Variants of a minibinder against a DUF1870 domain-containing protein

Target, a DUF1870 domain-containing protein from Enterobacterales: MTNKELKALRQILALECSEAAEHIGQVTTRTWQRWEDGSRAVPDDVANEITDFATLRDNMTEDRFEEFRRKGERITLNFYMTVDEFEKATGKRNVVMWKITNSVAGECLSAGIANLI

Starting binder, 92 residues: MRTVQDAMAFARRGIRAVDEAVAALDRSAPKRLNELADRAISALIYFEAQPGQEREKEQLAELVETLSYNADEYERKVFRLKKQERKRQGLN

Structure prediction before any mutation:
């Protein structure tokens, strides 16, 4: 995985560098930034994990478009302003899933298939 | 660092510093070790921009890669140890 590919996948997941560093890389934000700027090689396990999350996001997005096609009308999706709100709604404190959920919701809003609450 | 040889010596000292921190389980070392790796990377970039000394530059690049990898891996080890300690204490 190249440094540009790591950065692109982090951005698709709507993760800040600090969030990706903590929850995927298990490093400081500065070390994550070193992986993204190409001064240090991306570890293989980090590459595999962020790719798995990107695949999950893609599947979640596809499911929302299928739901829209089945219903024939705009769907309603949650958008969580904080991880605390996500935790209260879902029962689990998970920063990566919080950001993926919001990222999917934002894409669906932009595509005109959803409104957010 | 004035020469490629100075940079290689610096990188070798950095690798030894990482090894010593690992052996001692020095949890305060990751920031210092990463600064050493950053300085070694800067030196590599500087000398790669100059013509000549291709064999020495290749050797320097290998040392900088080793230092950088080892420093990152120790940081990840310390991060995991601190996370496990917080979990056992009931802290977030």
């Amino acid at each position: 995985m190249t440094n540009k590919e790591l950065k692109a996948l982090r951005q698709i997941l709507a993760l800040e560098c600090s969030e990706a560093a903590e929850h995927i890389g298990q490093v400081t934000t500065r070390t994550w930034q070193r992986w993204e700027d190409g001064s240090r090689a991306v570890p293989d396990d980090v590459a595999n994990e962020i790719t798995d999350f990107a695949t999950l996001r893609d599947n979640m997005t596809e499911d929302r478009f299928e739901e829209f096609r089945r219903k024939g009308e705009r769907i309603t999706l949650n958008f969580y302003m904080t991880v605390d709100e996500f935790e209260k709604a879902t029962g689990k404190r998970n920063v990566v899933m919080w950001k993926i959920t919001n990222s999917v919701a934002g894409e669906c809003l932009s595509a005109g298939i959803a409104n957010l609450i | 660092m004035r020469t490629v040889q100075d940079a290689m010596a610096f990188a070798r000292r950095g690798i030894r510093a990482v090894d010593e921190a690992v052996a001692a389980l020095d949890r305060s070392a990751p920031k210092r070790l990463n600064e050493l790796a950053d300085r070694a990377i800067s030196a590599l970039i500087y000398f790669e921009a100059q013509p000549g000394q291709e064999r020495e530059k290749e050797q320097l690049a290998e040392l900088v890669e080793t230092l950088s990898y080892n420093a990152d891996e120790y940081e990840r080890k310390v991060f995991r140890l601190k996370k496990q300690e917080r979990k056992r204490q009931g802290l977030n």

The site ran from Glu22 to Val46 of the target, across helices and loops. The binder's second helix faced target Arg34, Ser39 and Arg40. Its third helix lay along the target's Gln26–Val27–Thr28 loop and also reached Thr31, Trp35, Arg40 and Asp45.

All structures and binding outcomes here were predicted by computation, and none was measured. Each step was compared with its parent, the best design up to that point.

1. E75R+F79H changed two residues on the binder's third helix. Glu75 had hydrogen-bonded to target Thr28 and Thr31 and rested against Val27, while Phe79 had covered target Glu22, Gln26 and Val27. One would expect this variant to bind far more weakly than the parent. It could not be placed reliably on the target, and the two mutations' effects could not be separated.

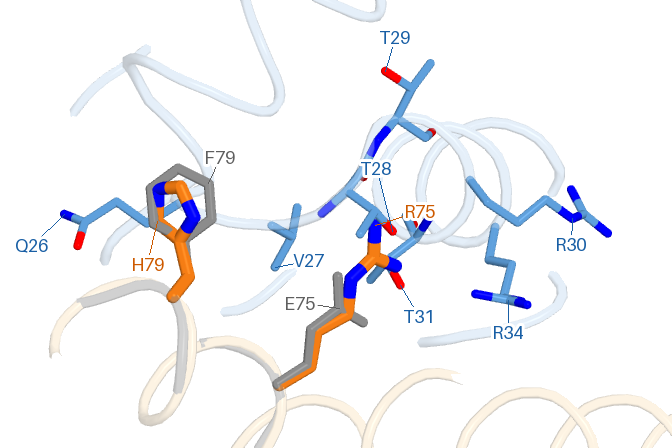
E75R+F79H laid onto the parent's pose near target Gln26, Val27, Thr28 and Thr31, with old side chains gray, new ones orange and target residues blue. Only one of the repeated predictions is pictured each time, with dashes for its possible hydrogen bonds; the discussion ignores those that don't recur across predictions.

2. I41H replaced a second-helix isoleucine that lay against target Ser39. In this variant, the predicted interaction was strengthened, and it became the parent. His41 leaned on the same serine, so the contacts did not explain the gain, though a polar ring may suit this polar loop better than a hydrocarbon.

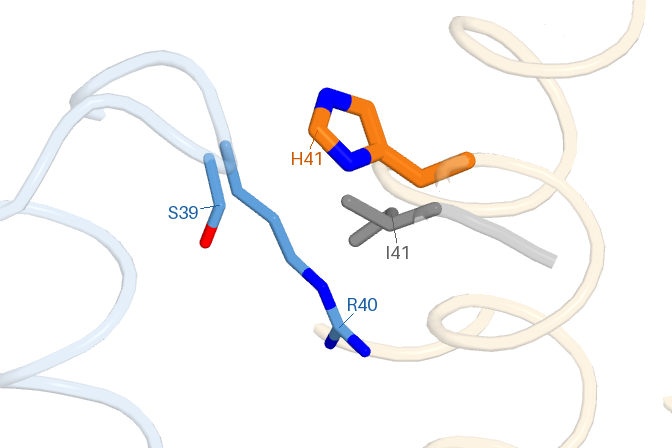
I41H beside target Ser39 and Arg40.

3. E75Y put an aromatic ring in place of the glutamate that bonded to target Thr28 and Thr31. Its computed effect was to reduce binding sharply relative to the parent. No dependable binding arrangement emerged. Tyrosine is bulky and neutral, and probably could not stand in for a carboxylate accepting hydrogen bonds from both threonine hydroxyls and the loop backbone.

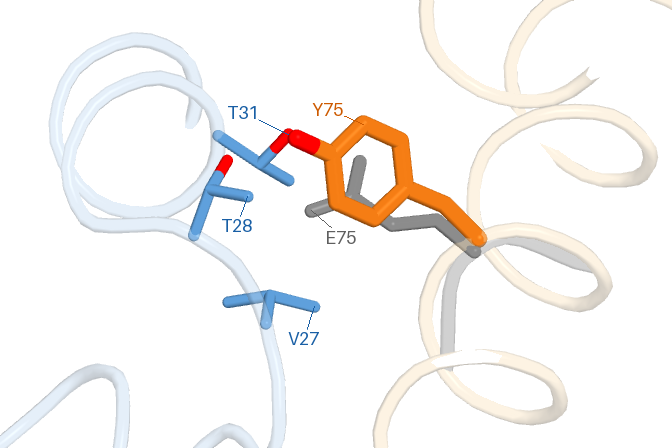
E75Y laid onto the parent's pose, with target Val27, Thr28 and Thr31.

4. E75Q+F79L altered the same threonine-binding glutamate along with the ring over target Glu22, Gln26 and Val27. The variant was predicted to be a much worse binder than the parent. Its position on the target was uncertain. Losing the charge, the flat ring or both could have been responsible.

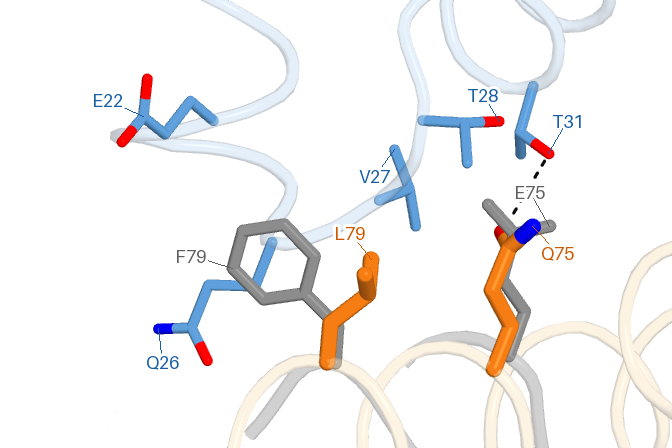
E75Q+F79L with target Glu22, Gln26, Val27, Thr28 and Thr31.

5. F79K exchanged only the ring covering target Glu22, Gln26 and Val27, substituting a flexible, positive side chain. Carrying F79K, the binder was expected to be far weaker than the parent. The model settled on no trustworthy complex, suggesting that any attraction to target Glu22 could not replace the ring's broad contact.

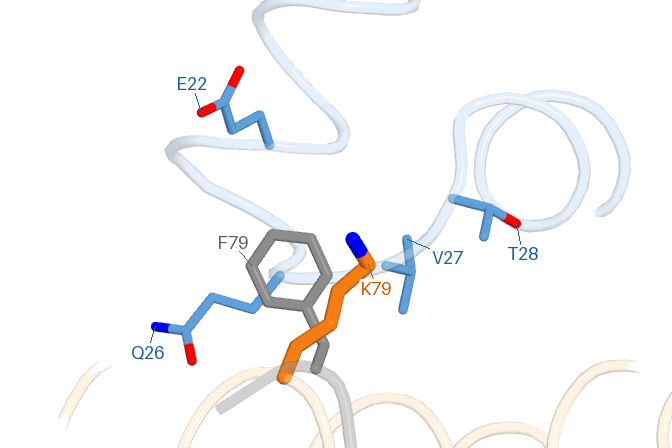
F79K with target Glu22, Gln26, Val27 and Thr28.

6. F79H placed a smaller, more polar ring where Phe79 had met that same patch. One would expect this variant to bind more weakly than the parent. His79 hydrogen-bonded to target Glu22 and stayed against Gln26, but no longer reached Val27. The new bond apparently did not repay the lost nonpolar contact. The drop was smaller than in step 1, which pointed to additional harm from E75R there, although the parents differed.

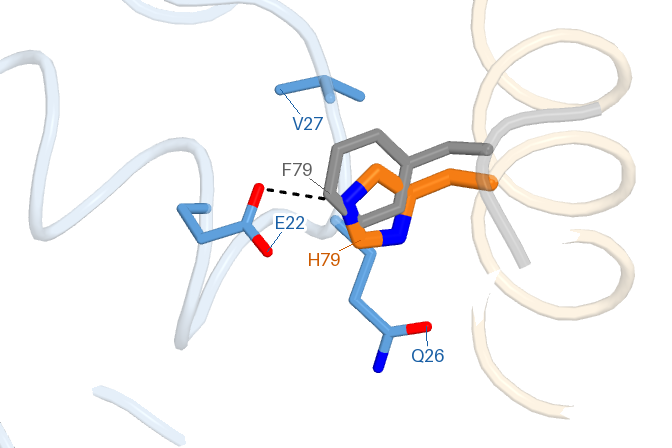
F79H with target Glu22, Gln26 and Val27.

7. D38N+E73D neutralized binder Asp38, which had formed salt bridges with target Arg34 and Arg40, and shortened binder Glu73, which had only grazed target Pro43. In this variant, the modelled interaction was greatly weakened, and no reliable placement was found. Removing the charge between the arginines seemed the likelier cause, but neither mutation was tested alone.

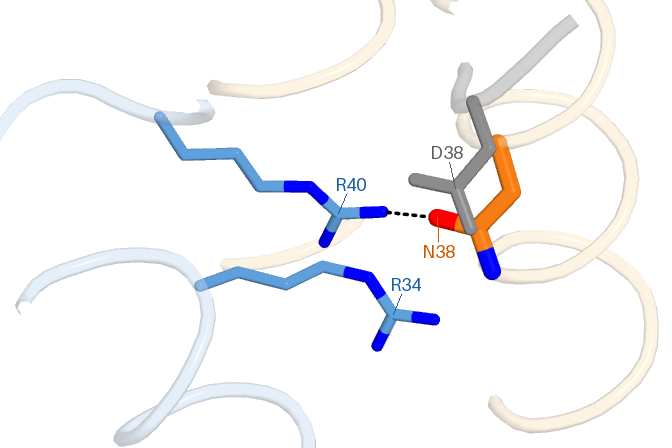
D38N with target Arg34 and Arg40.

8. R80M replaced a third-helix arginine that lay along target Gln26 and hydrogen-bonded to it. What this did to predicted binding was reduce it. Met80 still rested on Gln26, but the hydrogen bond was gone, suggesting that arginine's charged, hydrogen-donating tip mattered in addition to its length.

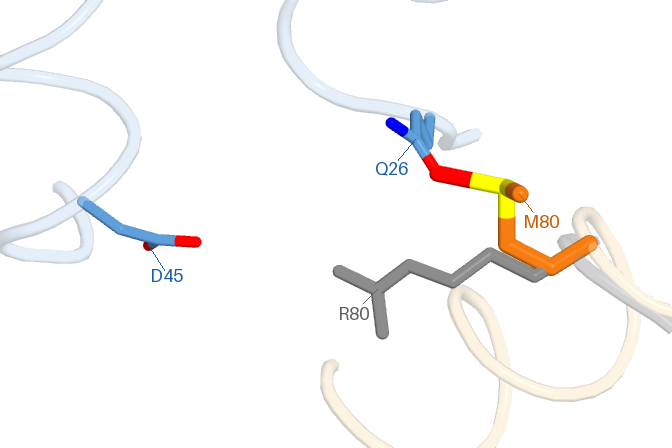
R80M with target Gln26 and Asp45.

9. R80E reversed the charge of the same partner of target Gln26. The variant was computed to be a far worse binder than the parent. Glu80 scarcely reached Gln26, and added contacts elsewhere, of binder Asn34 with target Arg34 and binder Glu75 with target Thr28, did not compensate. Repulsion from nearby target Asp45 might explain why an acid fared worse than neutral methionine.

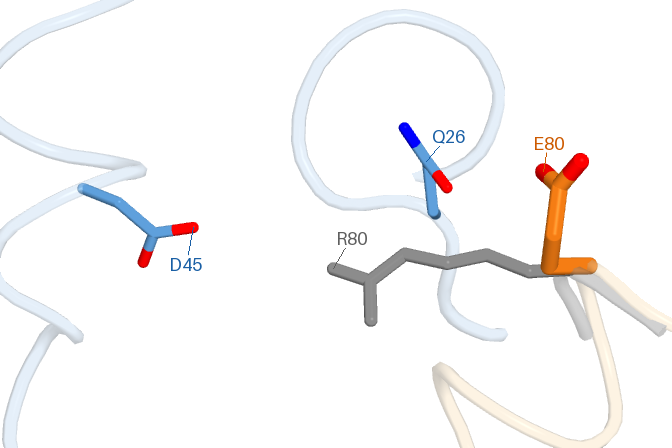
R80E with target Gln26 and Asp45.

10. R76K kept the positive charge of a third-helix residue with varied duties. Arg76 had formed a salt bridge with target Asp45, hydrogen-bonded to the Gly25 backbone and lain against Val27 and Trp35. Carrying R76K, the binder was predicted to be much weaker than the parent, and it could not be docked with confidence. Charge alone seemed insufficient: arginine's flat guanidinium group reaches farther than lysine's amine and can more readily bridge separate partners.

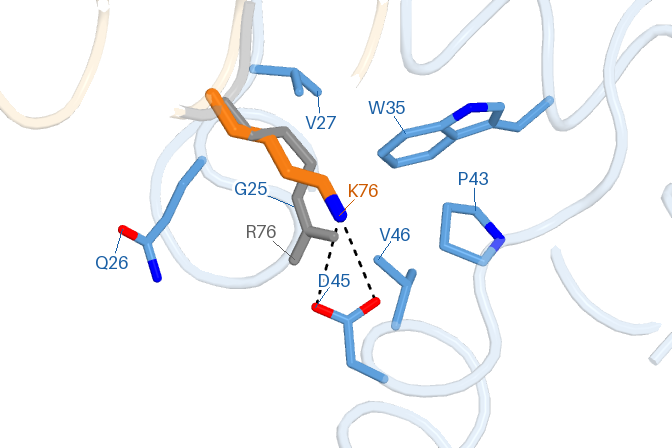
R76K with target Gly25, Val27, Trp35 and Asp45.

11. S68G removed a small third-helix side chain that had pressed against target Arg40. One would expect this variant to bind far more tightly than the parent, and it was carried forward with I41H. Gly68 made only glancing contact with Arg40, while binder Asn34 gained contact with target Arg34. Glycine usually costs helix stability, so the benefit may have come from giving Arg40 room to settle between binder Asp38 and Asp72. The contacts alone did not establish this.

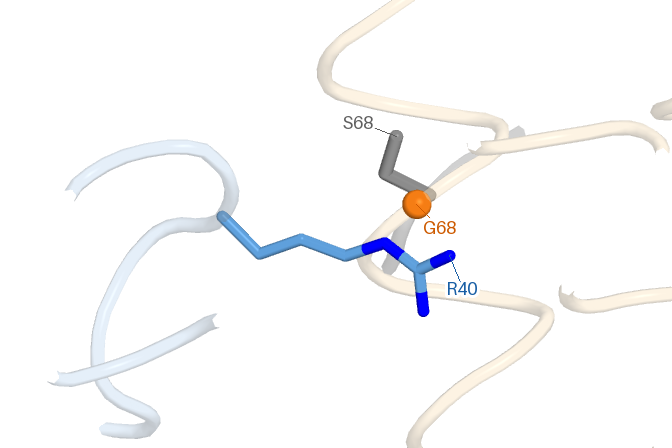
S68G beside target Arg40.

12. D38E lengthened the second-helix acid that bridged target Arg34 and Arg40. In this variant, the predicted interaction was weakened. Glu38 held on to Arg34 but lost the salt bridge to Arg40, and binder Asn34 came away from target Arg34. The extra methylene probably carried the carboxylate beyond the spot where it could serve both arginines.

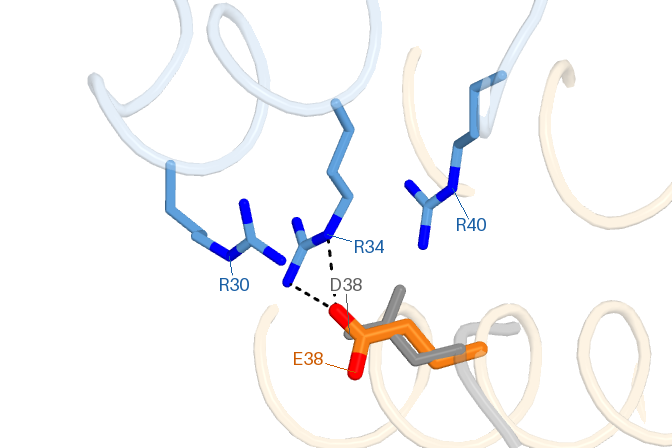
D38E with target Arg30, Arg34 and Arg40.

13. E75S shortened and neutralized the residue that reached target Val27, Thr28 and Thr31. The modelled effect was a large reduction in binding relative to the parent. Ser75 made no lasting contact with the target, and binder Asn34 again parted from target Arg34. Serine can form hydrogen bonds, but was presumably too short to make them here.

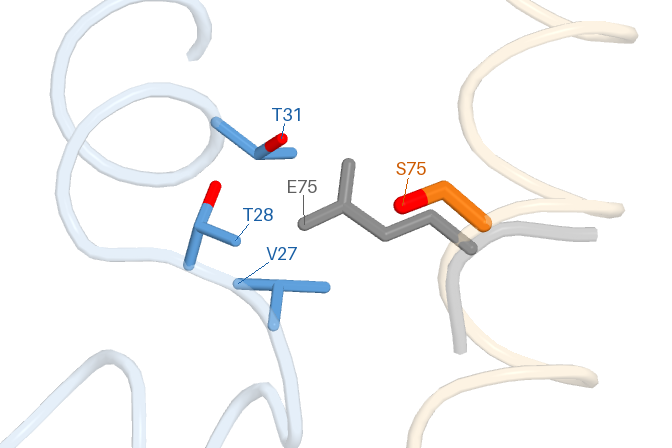
E75S with target Val27, Thr28 and Thr31.

14. E73F+E75Q removed two binder acids: Glu73, which sat near the like charge of target Asp45, and Glu75, the partner of target Thr28 and Thr31. The variant was expected to be a far worse binder than the parent. Phe73 found no consistent partner. Gln75 kept the Val27 contact and the bonds to Thr31 and the Thr28 backbone, but lost the bond to Thr28's side chain and the close fit against Thr31. Binder Asn34 also left target Arg34. Given the other results at position 75, glutamine was the main suspect, though its effect was not isolated.

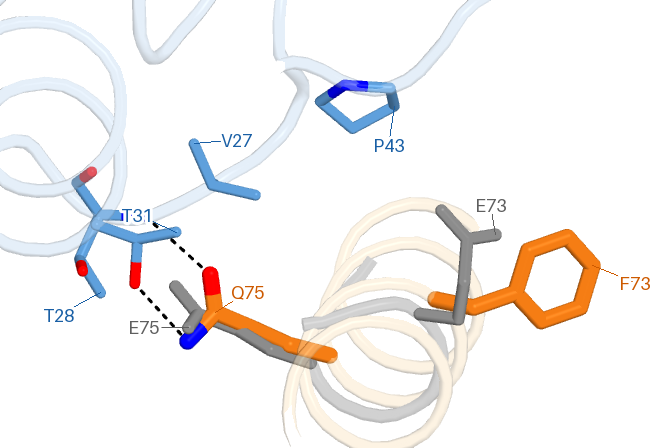
E73F+E75Q with target Val27, Thr28, Thr31 and Pro43.

15. F79Y added a hydroxyl to the ring over target Glu22, Gln26 and Val27. Carrying F79Y, the binder was predicted to be about as strong as the parent, which was retained. Tyr79 lost contact with Glu22 but still covered Gln26 and Val27, suggesting that these loop residues were the more important part of the patch.

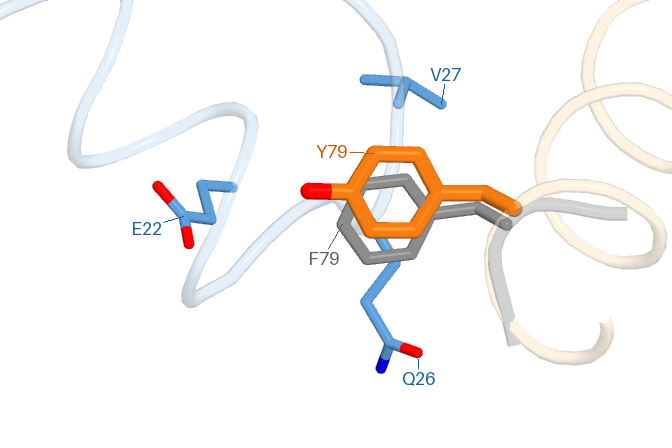
F79Y with target Glu22, Gln26 and Val27.

16. N34S+E73M changed both interface helices. Binder Asn34 had touched target Arg34 and hydrogen-bonded to Arg40 through both backbone and side chain, while binder Glu73 had been close to target Asp45. One would expect this variant to bind more tightly than the parent, and both mutations were carried forward. Ser34 kept only the backbone bond to Arg40, and Met73 settled against target Pro43. Trading charge repulsion for nonpolar contact was a plausible reason, but the gain could be credited only to the pair.

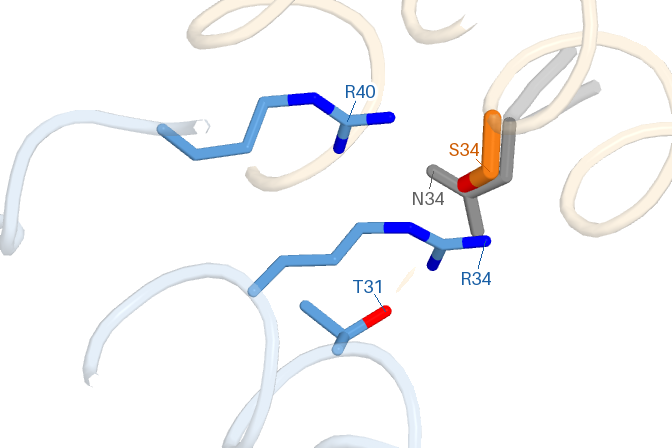
N34S with target Thr31, Arg34 and Arg40.

17. K31E+F79A reversed the charge of binder Lys31, which had no stable contact with the target, and removed the ring from target Glu22, Gln26 and Val27. In this variant, the computed interaction was weakened. Glu31 likewise found no partner, and Ala79 merely brushed Gln26. Uncovering the loop probably caused the loss, although a contribution from K31E could not be excluded.

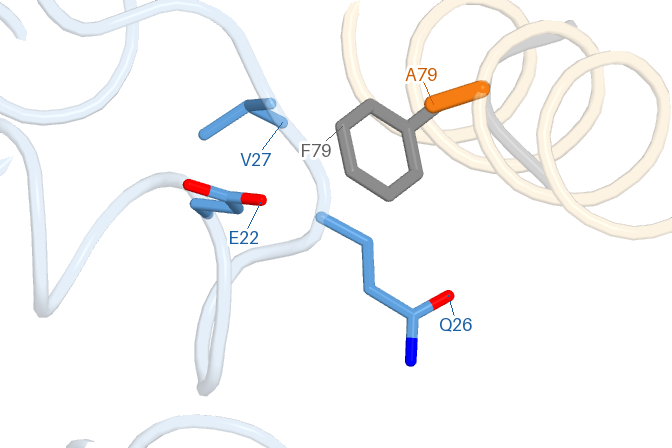
F79A with target Glu22, Gln26 and Val27.

18. F79K again replaced the ring over target Glu22, Gln26 and Val27, now in the parent from step 16. What it did to predicted binding was reduce it greatly. This time the complex could be modelled: Lys79 lay along Gln26 and Val27 and hydrogen-bonded to the Val27 backbone. As with histidine, a new polar bond seemed poor compensation, perhaps because lysine is costly to immobilize and to strip of water.

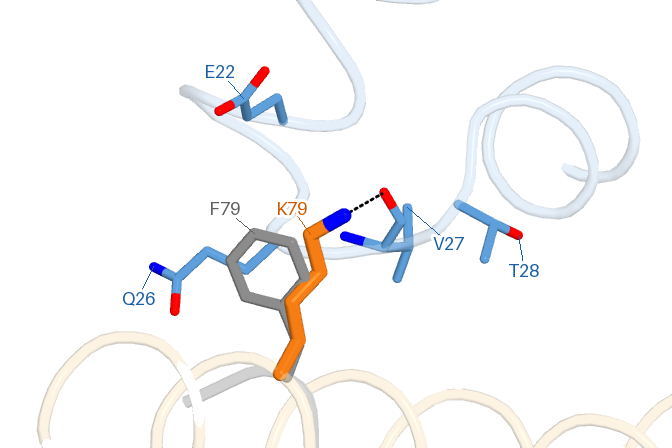
F79K with target Glu22, Gln26, Val27 and Thr28.

19. D38E+F79T lengthened the acid between target Arg34 and Arg40 and put a small, branched residue in place of the ring on the target's Gln26–Val27 stretch. The variant was predicted to be a much worse binder than the parent. Neither new residue kept a steady hold, and the binder shifted. Its Ser34, His41 and Asp72 lost their respective interactions with target Arg40, Ser39 and Trp35. Instead, binder Glu65 formed salt bridges with target Arg30 and Arg34, and binder Tyr69 met target Thr31. Weakening anchors on both helices probably let the original arrangement slip.

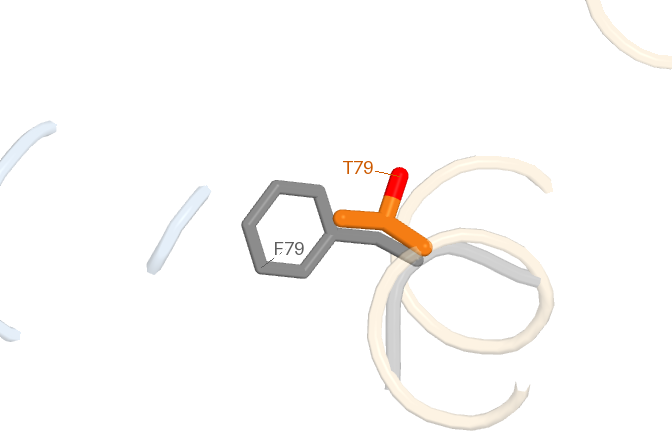
F79T, with the parent laid onto the variant's pose and no target residue near enough to draw.

The best design was that of step 16, carrying N34S+I41H+S68G+E73M. It was predicted to bind far better than the start, with a confidently modelled interface.

Final binder: MRTVQDAMAFARRGIRAVDEAVAALDRSAPKRLSELADRAHSALIYFEAQPGQEREKEQLAELVETLGYNADMYERKVFRLKKQERKRQGLN

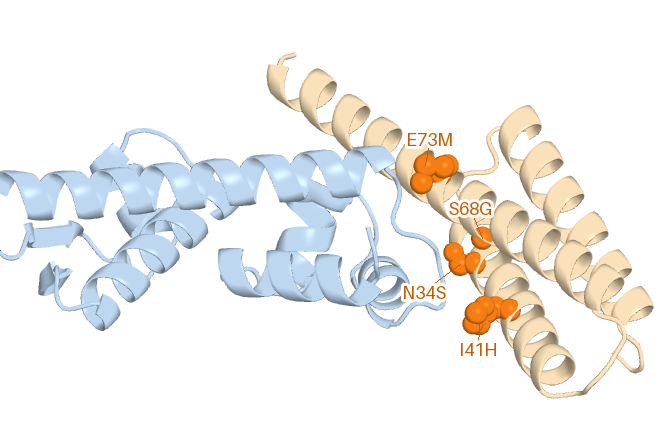
The final complex, with the target pale blue, the binder pale orange and the side chains that differ from the start as orange spheres.

The predictions favored a binder anchored by Glu75, Arg76 and Phe79 on its third helix and Asp38 on its second. Position 75 called for glutamate facing target Thr28 and Thr31, and every variant that replaced it fared far worse. Position 76 called for arginine linking target Gly25, Trp35 and Asp45. At 79, a phenylalanine or tyrosine ring best covered target Gln26 and Val27, and at 38, the short aspartate engaged both target Arg34 and Arg40. Binder Arg80 added a hydrogen bond to target Gln26. Binder Asp72 bonded to target Trp35 and Arg40 but was never varied.

Around those anchors, the predictions favored glycine at 68 beside target Arg40, histidine at 41 against target Ser39, and serine at 34 together with methionine at 73. They disfavored lysine, histidine or a small side chain at 79 and, at 80, the loss of arginine, especially to an acid. Even the charge-preserving R76K and D38E lowered predicted binding, so this site appeared to demand the right reach and shape from a side chain as well as the right charge.